# Shaping a minibinder for a DUF1874 domain-containing protein

The target is a DUF1874 domain-containing protein from the Terrabacteria group.

Target sequence: MTRKSDLPLLLLDNSSVMTAMNQGEYKCTNLSFEEARSILELYGDDVICGFTNPAIESIIFEHLGISSRHYPYKSIRNMRPNQDAIVFKLYVTPSETQPIIEVEGVEAKKIQNVYVYCQFVNRKPEA

Starting binder: SVLFSLEIGNIRIDFHDPRGEATIRVKPGASALEKFRAWNAVQPEGERVEVSEEELEEYQEYDRRLMEELENQ

Predicted structure:
Amino acid sequence: MTRKSDLPLLLLDNSSVMTAMNQGEYKCTNLSFEEARSILELYGDDVICGFTNPAIESIIFEHLGISSRHYPYKSIRNMRPNQDAIVFKLYVTPSETQPIIEVEGVEAKKIQNVYVYCQFVNRKPEA
Amino acid sequence: SVLFSLEIGNIRIDFHDPRGEATIRVKPGASALEKFRAWNAVQPEGERVEVSEEELEEYQEYDRRLMEELENQ
């Protein structure tokens, strides 16, 4: 597999895309965690973390096997033409079991279903 | 080919196939709210993860506050 961009890979979340997406055209495609890991391996250390939600790194990196603060952080203000990014989005659907108080006092916990969406994004070169 | 399209103000989203491939076109003048809404409209299938309650609460509170700020602009 070959890297097609000379620019660092950006890691983005919902809140960082608003400043990272400027005028222009962006191609987006779905990624699995396995595909996201492969892209991270392809880029090696040439990765900039643009996360702004304080919880996103610990949630995502635990599942990817990446140490906390492994990549340098930077406020991403403008994704460049032909730059690649992975955007991580968390989606939560509530799933609740009723509290059950048994004779011995054990109560069932509330359960939430949490899903991570990974998208590969390339800002297309300008014409 | 385009399966369908959405327009959110100064942003157009073309959806190309069932795997979730899309093209997002951002015109000059697109607001932060339009960008946030457009990006959230492109939702591929997700993978389930285990998250501590503390991490989830922190994530949701930040995201909720951000959305309120955008809607008040």

All structures and binding outcomes here are computed predictions, so experiments could show something different.

## The third strand and the crossing loop

The first variant is K27Y/E47T. Binder Lys27 grazes target Gln23, while Glu47, in the loop crossing between the binder's helices, hydrogen-bonds to the backbone of target Phe33 and Val116. Predicted affinity rises over the start, making this the running best.

The binder shifts, and Thr47 rests against target Tyr91, while Tyr27 still only grazes its neighbor. Binder Gln43 gains a hydrogen bond to target Tyr117. The new placement may explain the gain, but neither edit can be credited alone.

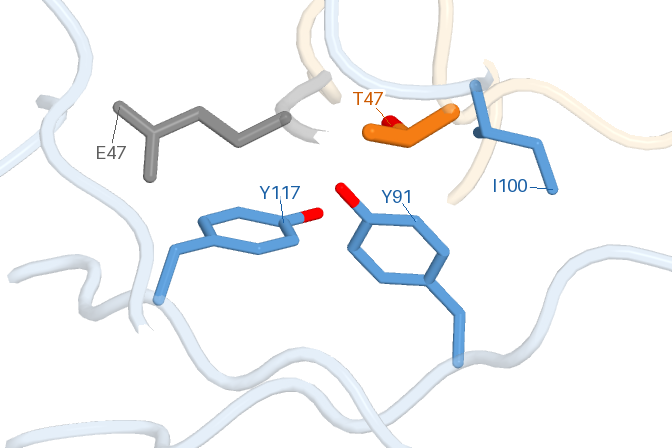
E47T near target Tyr91, Ile100 and Tyr117 (blue), with the old side chain (gray) overlaid on the pose of the new one (orange). In every panel, a dashed line is a polar contact in that particular model; only those that persist from model to model count as bonds in the text.

Next comes I24K/Q43L/E71A. Binder Ile24 pairs backbones with target Tyr26, Gln43 hydrogen-bonds to target Lys89 and Tyr117, and Glu71 skims target Asn53 and Ala55. The result is a looser predicted binder than the running best.

The pose moves, and Lys24 keeps the pairing and touches target Cys28, but Leu43 and Ala71 find no lasting partner. Leucine's side chain cannot replace glutamine's hydrogen bonds, a plausible cost.

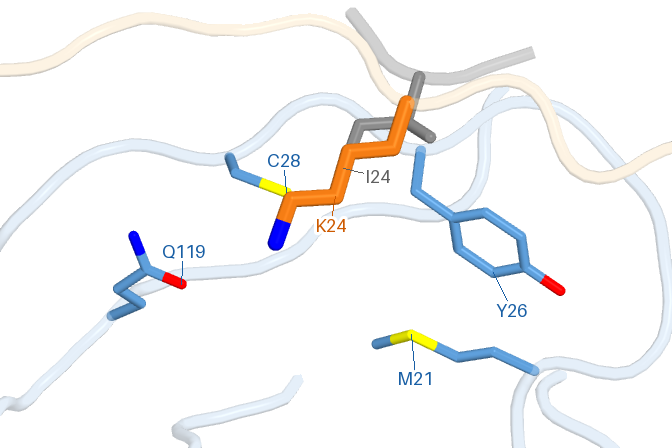
I24K with target Met21, Tyr26, Cys28 and Gln119.

In G20N/P28K/Q60E, the binder's old Gly20 brushes target Cys28 through Asn30, Pro28 leans on target Gln23, and Gln60 has no stable contact. The edits make predicted binding little different. Asn20 and Lys28 touch only lightly and Glu60 stays free, suggesting that these side chains carry little load.

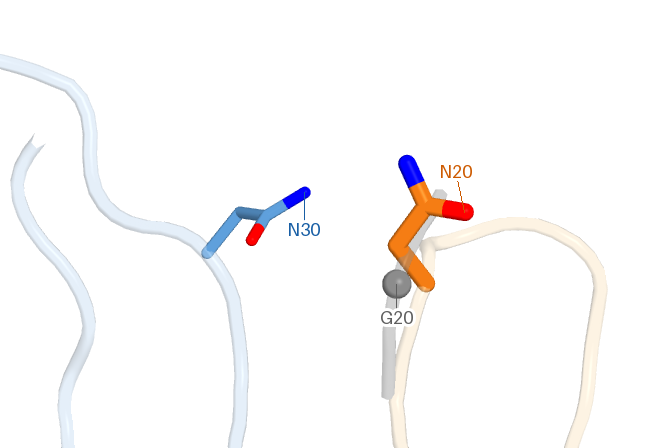
G20N beside target Asn30.

A22S/T47E/Y62I changes binder Ala22, backbone-paired with target Cys28, plus Thr47 and Tyr62, which lie against target Tyr91 and Val92, respectively. Predicted binding heads sharply downward.

In a shifted pose, Ser22 keeps the pairing, Glu47 finds no partner, and Ile62 meets target Ser15. Losing the aromatic ring or making the strand more polar could be responsible.

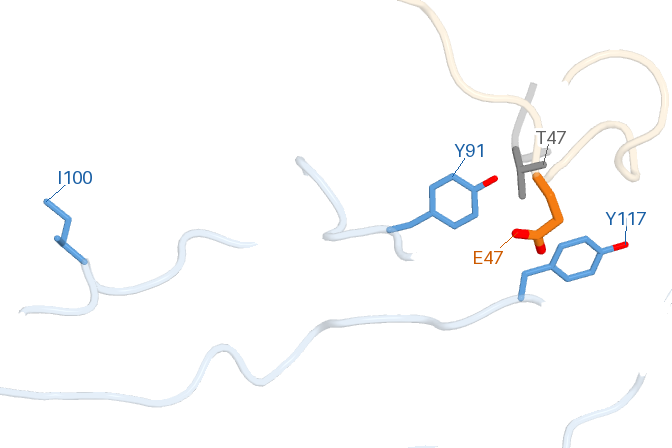
T47E with target Tyr91, Ile100 and Tyr117.

## The first helix and its neighbors

Variant W39M/T47E/D63E replaces binder Trp39, nestled among target Val17, Met21, Cys28 and Val121. Thr47 sits on target Tyr91, and Asp63 just reaches target Asn14 and Leu90. Modelled affinity increases, and all three edits join the running best.

The binder shifts again. Met39 retains target Val17 and Met21, and its backbone bonds to target Lys89. Glu47 recovers target Phe33 and Val116, while the longer Glu63 hydrogen-bonds to target Asn14. Since Glu47 is unengaged in the previous variant, its contribution seems to depend on the edits around it.

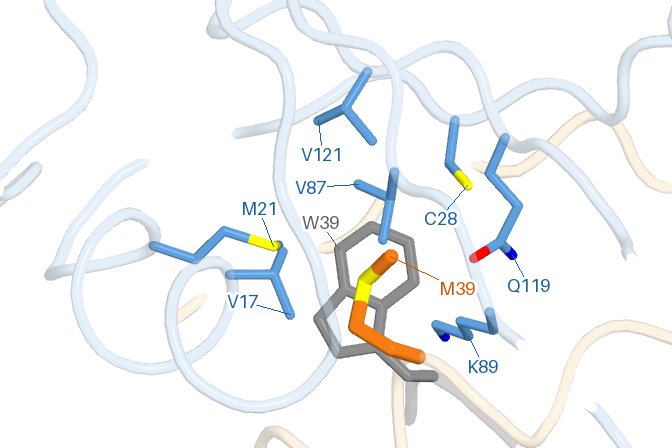
W39M among target Val17, Met21, Cys28, Lys89 and Val121.

With A32Q/G46P, the binder positions under test are Ala32, grazing target Met18, and Gly46, skimming target Tyr115 through Tyr117. This binder is predicted to hold more loosely.

Both new side chains make closer contact, Gln32 with target Met18 and Pro46 with the tyrosines, so the contacts don't explain the loss. The loop may need glycine's backbone freedom.

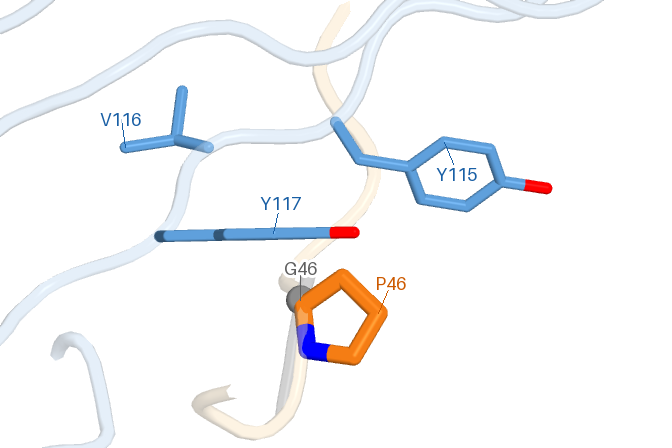
G46P alongside target Tyr115, Val116 and Tyr117.

L6E/A32E puts acids at binder Leu6, which has no lasting target contact, and Ala32, near target Met18. The pair leaves computed binding about the same. Glu6 stays unengaged and Glu32 only brushes target Met18 and Thr19, so both charges are probably too peripheral to matter.

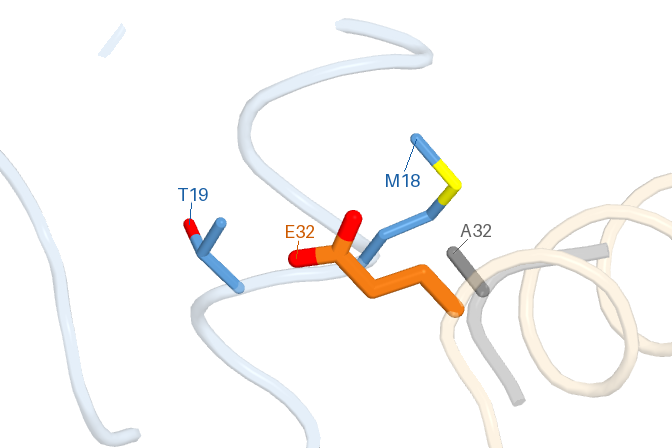
A32E beside target Met18 and Thr19.

P18G/A32E repeats the edit near target Met18 and changes binder Pro18, a loop residue without a steady partner. Predicted binding moves neither up nor down. Gly18 gains no contact and Glu32 again touches lightly, supporting the idea of a tolerant rim.

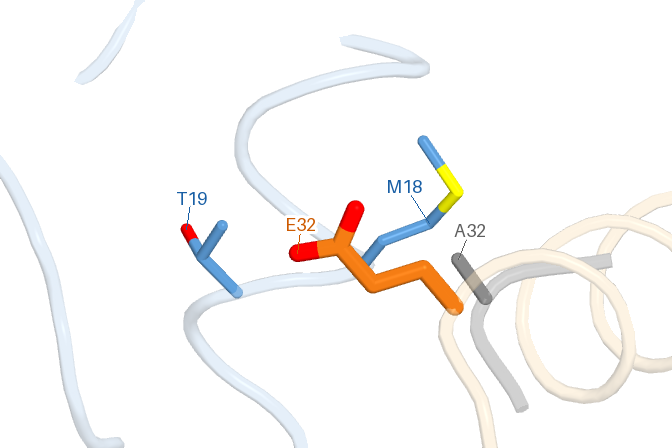
A32E in this variant, with target Met18 and Thr19.

## Strand pairing and the flanking helices

Variant I24V/E55N shortens two binder residues. Ile24 touches target Met21 and pairs with target Tyr26, while Glu55 hydrogen-bonds to target Ser58 and rests on target Ile59. Expected affinity roughly matches the running best.

These contacts all survive, and Val24 adds target Cys28. Valine still suits a strand and asparagine still forms hydrogen bonds, which likely explains the tolerance.

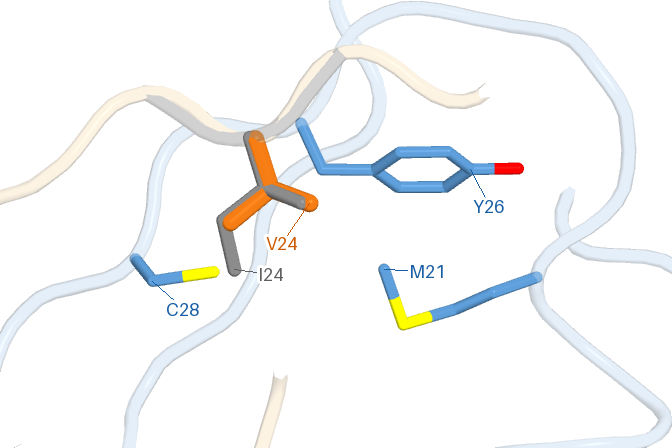
I24V with target Met21, Tyr26 and Cys28.

Next is A22G/R48L/Y59F. Binder Ala22 pairs with target Cys28, Arg48 hydrogen-bonds to target Asn113, and Tyr59 bonds to the backbone of target Leu90. The outcome is a far looser predicted binder.

Gly22 stays paired, but Leu48 and Phe59 keep their packing without those side-chain bonds. Binder Glu63 also loses its bond to target Asn14. The polar losses may add up, and glycine may loosen the strand, though no single cause is isolated.

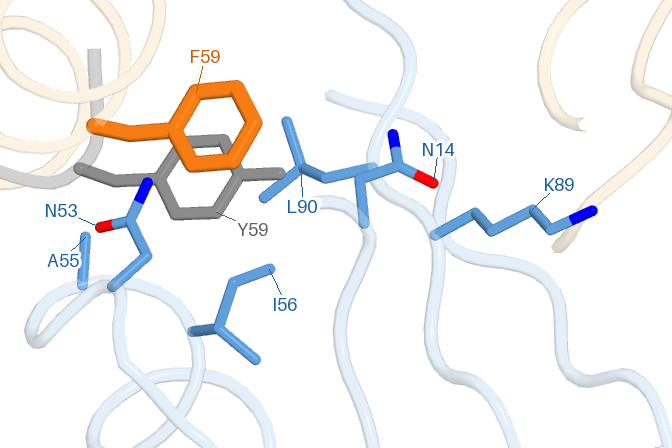
Y59F among target Asn53, Ile56 and Leu90.

G20N/M39L alters binder Gly20, lightly touching target Cys28 through Asn30, and Met39, seated on target Val17 and Met21. It makes no real difference to modelled binding. Asn20 settles against target Asn30, and Leu39 reproduces methionine's contacts, suggesting that either hydrophobic side chain fits here.

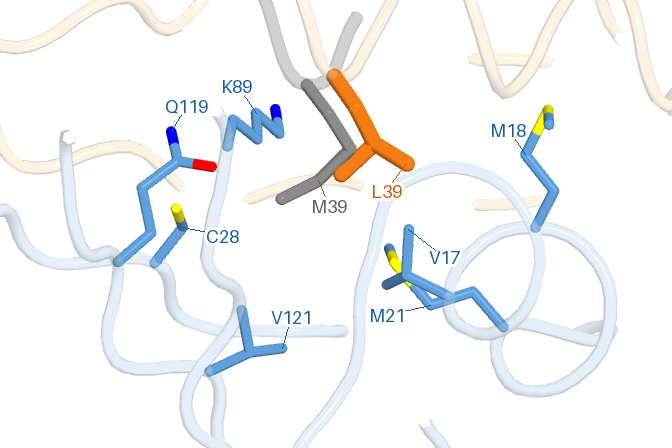
M39L with target Val17, Met21 and Lys89.

## Along the crossing loop

R25F/R48L/E50Q removes three binder charges. Arg25 forms a salt bridge with target Glu25, Arg48 bonds to target Asn113, and Glu50's backbone bonds to target His63. The predicted direction for binding is downward.

Phe25 and Leu48 still touch their partners but lose the polar links. Gln50 moves to target Ile111, and the nearby binder backbone pairs with target Lys110 and Gln112. Those new bonds apparently fail to cover the losses.

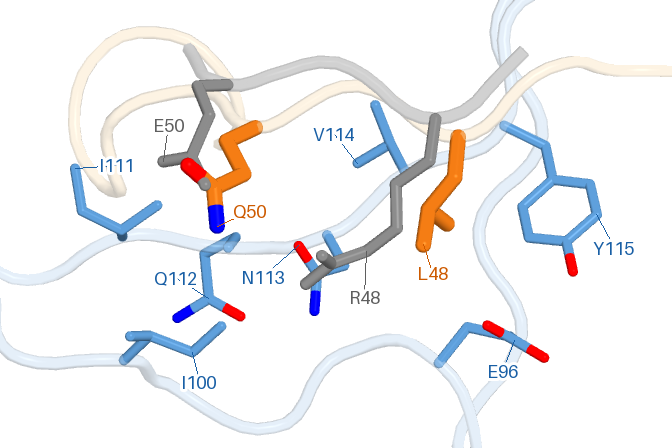
R48L and E50Q near target Ile111, Asn113 and Tyr115.

Variant P44W/G46V/E47Y adds bulk to the loop. Binder Pro44 rests on target Tyr117, Gly46 skims the same stretch, and Glu47 engages target Phe33 and Val116. Computed affinity falls below the running best.

Trp44 meets target Asn30, Val46 lies against target Tyr115 and Tyr117, and Tyr47 adds target Ser32. However, binder Arg19 loses its backbone bond to target Asn30. The bulk may strain the loop, echoing the earlier replacement of Gly46.

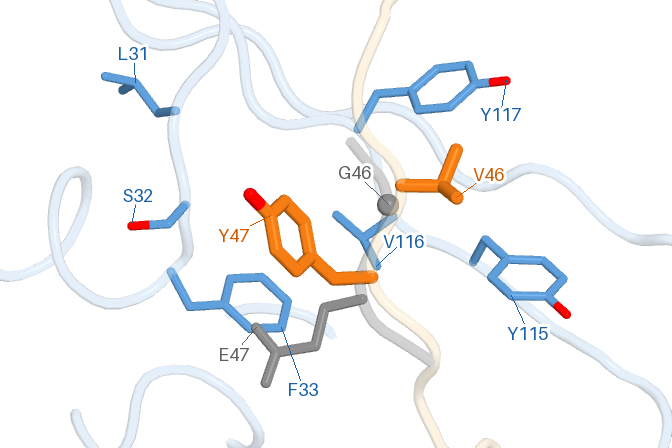
E47Y and G46V with target Ser32, Phe33 and Tyr115 through Tyr117.

## The helix faces and adjoining loops

Now consider F36D/E50R/E58A. Binder Phe36 covers target Asn14 and Met18, Glu50's backbone bonds to target His63, and Glu58 lies on target Pro54 and Ala55. The variant is predicted to bind about as tightly as the running best.

Asp36 forms a salt bridge with target Lys89, and Arg50 another with target Glu102, while Ala58 hardly reaches the surface. Lost contacts and the cost of stripping water from charges may cancel the new bridges.

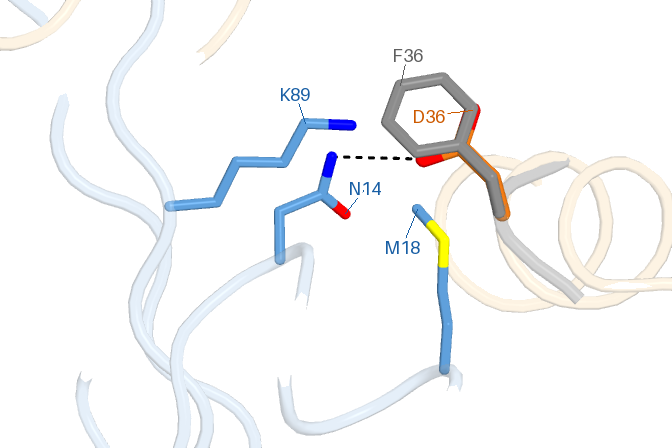
F36D with target Asn14, Met18 and Lys89.

A22M/V26M/P44Y enlarges binder Ala22 and Val26, backbone-paired with target Cys28 and Gly24, and Pro44, on target Tyr117. It leaves expected binding essentially unchanged.

Met22 adds side-chain contact with target Cys28, Met26 reaches target Met21 as binder Ile24 loses it, and Tyr44 meets target Asn30. With the strand pairing intact, this looks like an even trade.

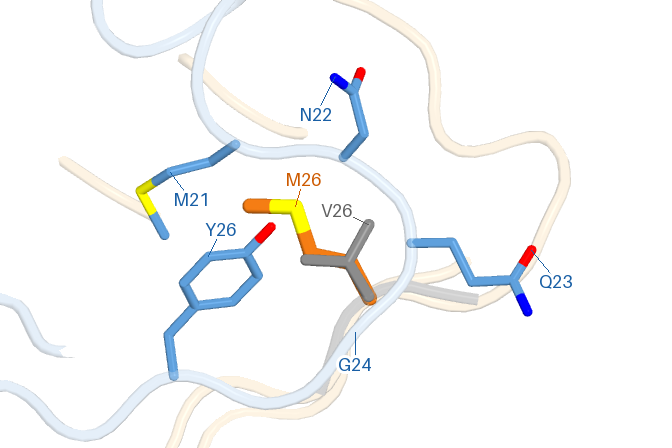
V26M near target Met21, Asn22, Gly24 and Tyr26.

Q60L/L70Y edits the binder's second helix, where Gln60 grazes target Val92 and Gln112, and Leu70 touches target Met18. Binding moves downward in the prediction.

Leu60 has no stable partner, Tyr70 stays on target Met18, and binder Tyr62 loses a hydrogen bond to target Thr52. The helix may sit less comfortably, although packing gains elsewhere leave the cause uncertain.

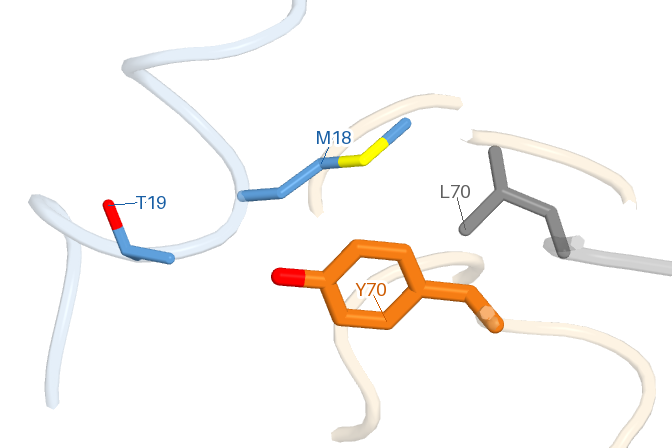
L70Y beside target Met18 and Thr19.

Variant Y59I/E63L replaces binder Tyr59, which contacts target Asn53, Ile56 and Leu90, and Glu63, hydrogen-bonded to target Asn14. Predicted affinity stays level with the running best.

Both positions lose their hydrogen bonds, and Leu63 makes only glancing contact, but Ile59 fits against target Ile59, Leu90 and Val114. Hydrophobic packing may compensate, so those bonds appear replaceable.

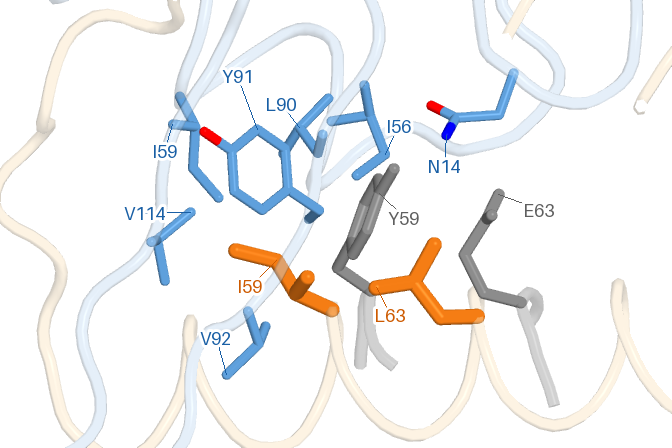
Y59I and E63L with target Asn14, Ile59, Leu90 and Val114.

In N10R/V42I/P44T, binder Asn10 starts without a steady contact, Val42 brushes target Asn30 and Gln119, and Pro44 rests on target Tyr117. The result is a tighter predicted binder and becomes the running best.

Ile42 reaches target Cys28, and its backbone bonds to target Asn30, which Thr44 also touches. Binder Asn40 and Gln43 gain hydrogen bonds to target Lys89, while Arg10 remains unengaged. A larger side chain and the removal of proline may together seat the end of the helix better.

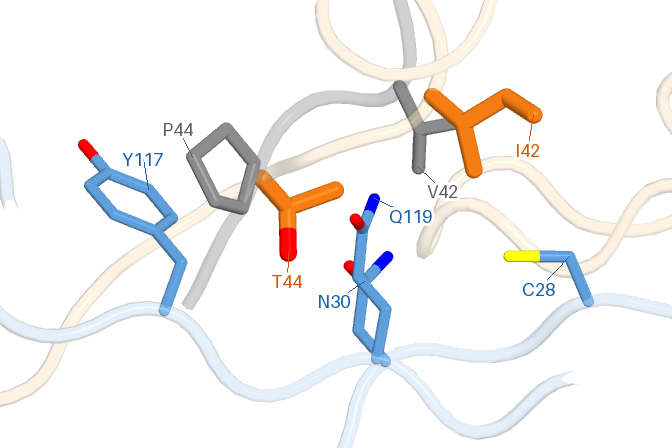
V42I and P44T with target Cys28, Asn30, Tyr117 and Gln119.

G20M/E45L/E55F changes binder Gly20 and Glu45, which skim the target around Asn30 and Tyr117, and Glu55, hydrogen-bonded to target Ser58. Predicted binding drops steeply.

Met20 loses contact and Leu45 remains marginal. Phe55 lies among target Ala55, Ile56, Ile59 and Leu90 but gives up the serine bond, and binder Gln43 loses its bond to target Lys89. Given the tolerance for Asn55, this position may prefer a small or flexible polar residue, though the other edits could contribute.

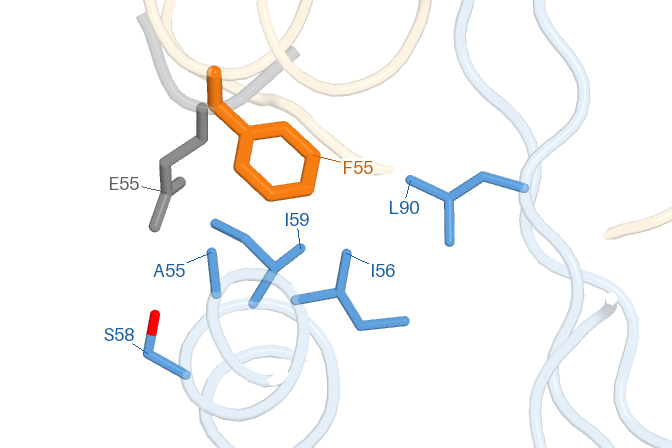
E55F among target Ala55, Ile56, Ser58, Ile59 and Leu90.

## The whole interface

The overall best design carries N10R/K27Y/W39M/V42I/P44T/D63E, with position 47 back at glutamate. It is predicted to bind far better than the start, and its interface is modelled with confidence.

Final binder: SVLFSLEIGRIRIDFHDPRGEATIRVYPGASALEKFRAMNAIQTEGERVEVSEEELEEYQEYERRLMEELENQ

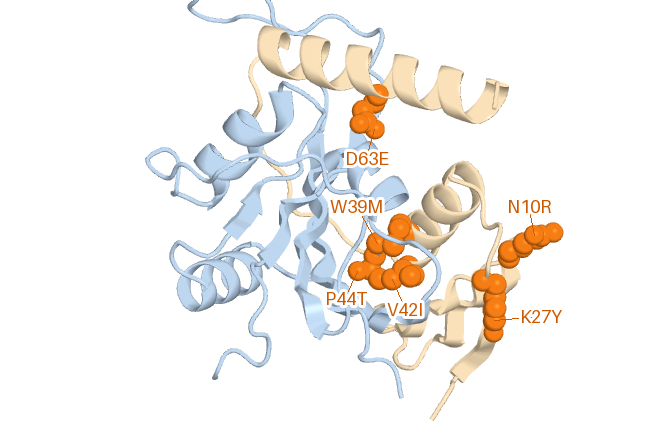
The final complex, with the target pale blue, the binder pale orange and the changed side chains as orange spheres.

The predictions favor backbone pairing in two places: binder residues 22, 24 and 26 along target Cys28, Tyr26 and Gly24, and binder residues 47 and 49 along target Val116 and Val114. Nonpolar side chains suit the first stretch, whereas serine or glycine at 22 appears only in much poorer variants.

On the binder's first helix, they favor medium hydrophobic residues at 39 and 42, facing target Met21 and Cys28, with Asn40 and Gln43 bonding to target Lys89. On the second, they favor a polar residue at 55 for target Ser58, tyrosine or isoleucine at 59 against target Leu90, Tyr62 near target Thr52, and leucines at 66 and 70 over target Met18.

Because the edits come in groups, the cautions are inferences. The predictions argue against replacing binder Gly46, or trading the polar groups of binder Arg25, Gln43, Arg48 and Glu55 for hydrophobic ones. On this target, added packing alone is a poor guide to predicted affinity.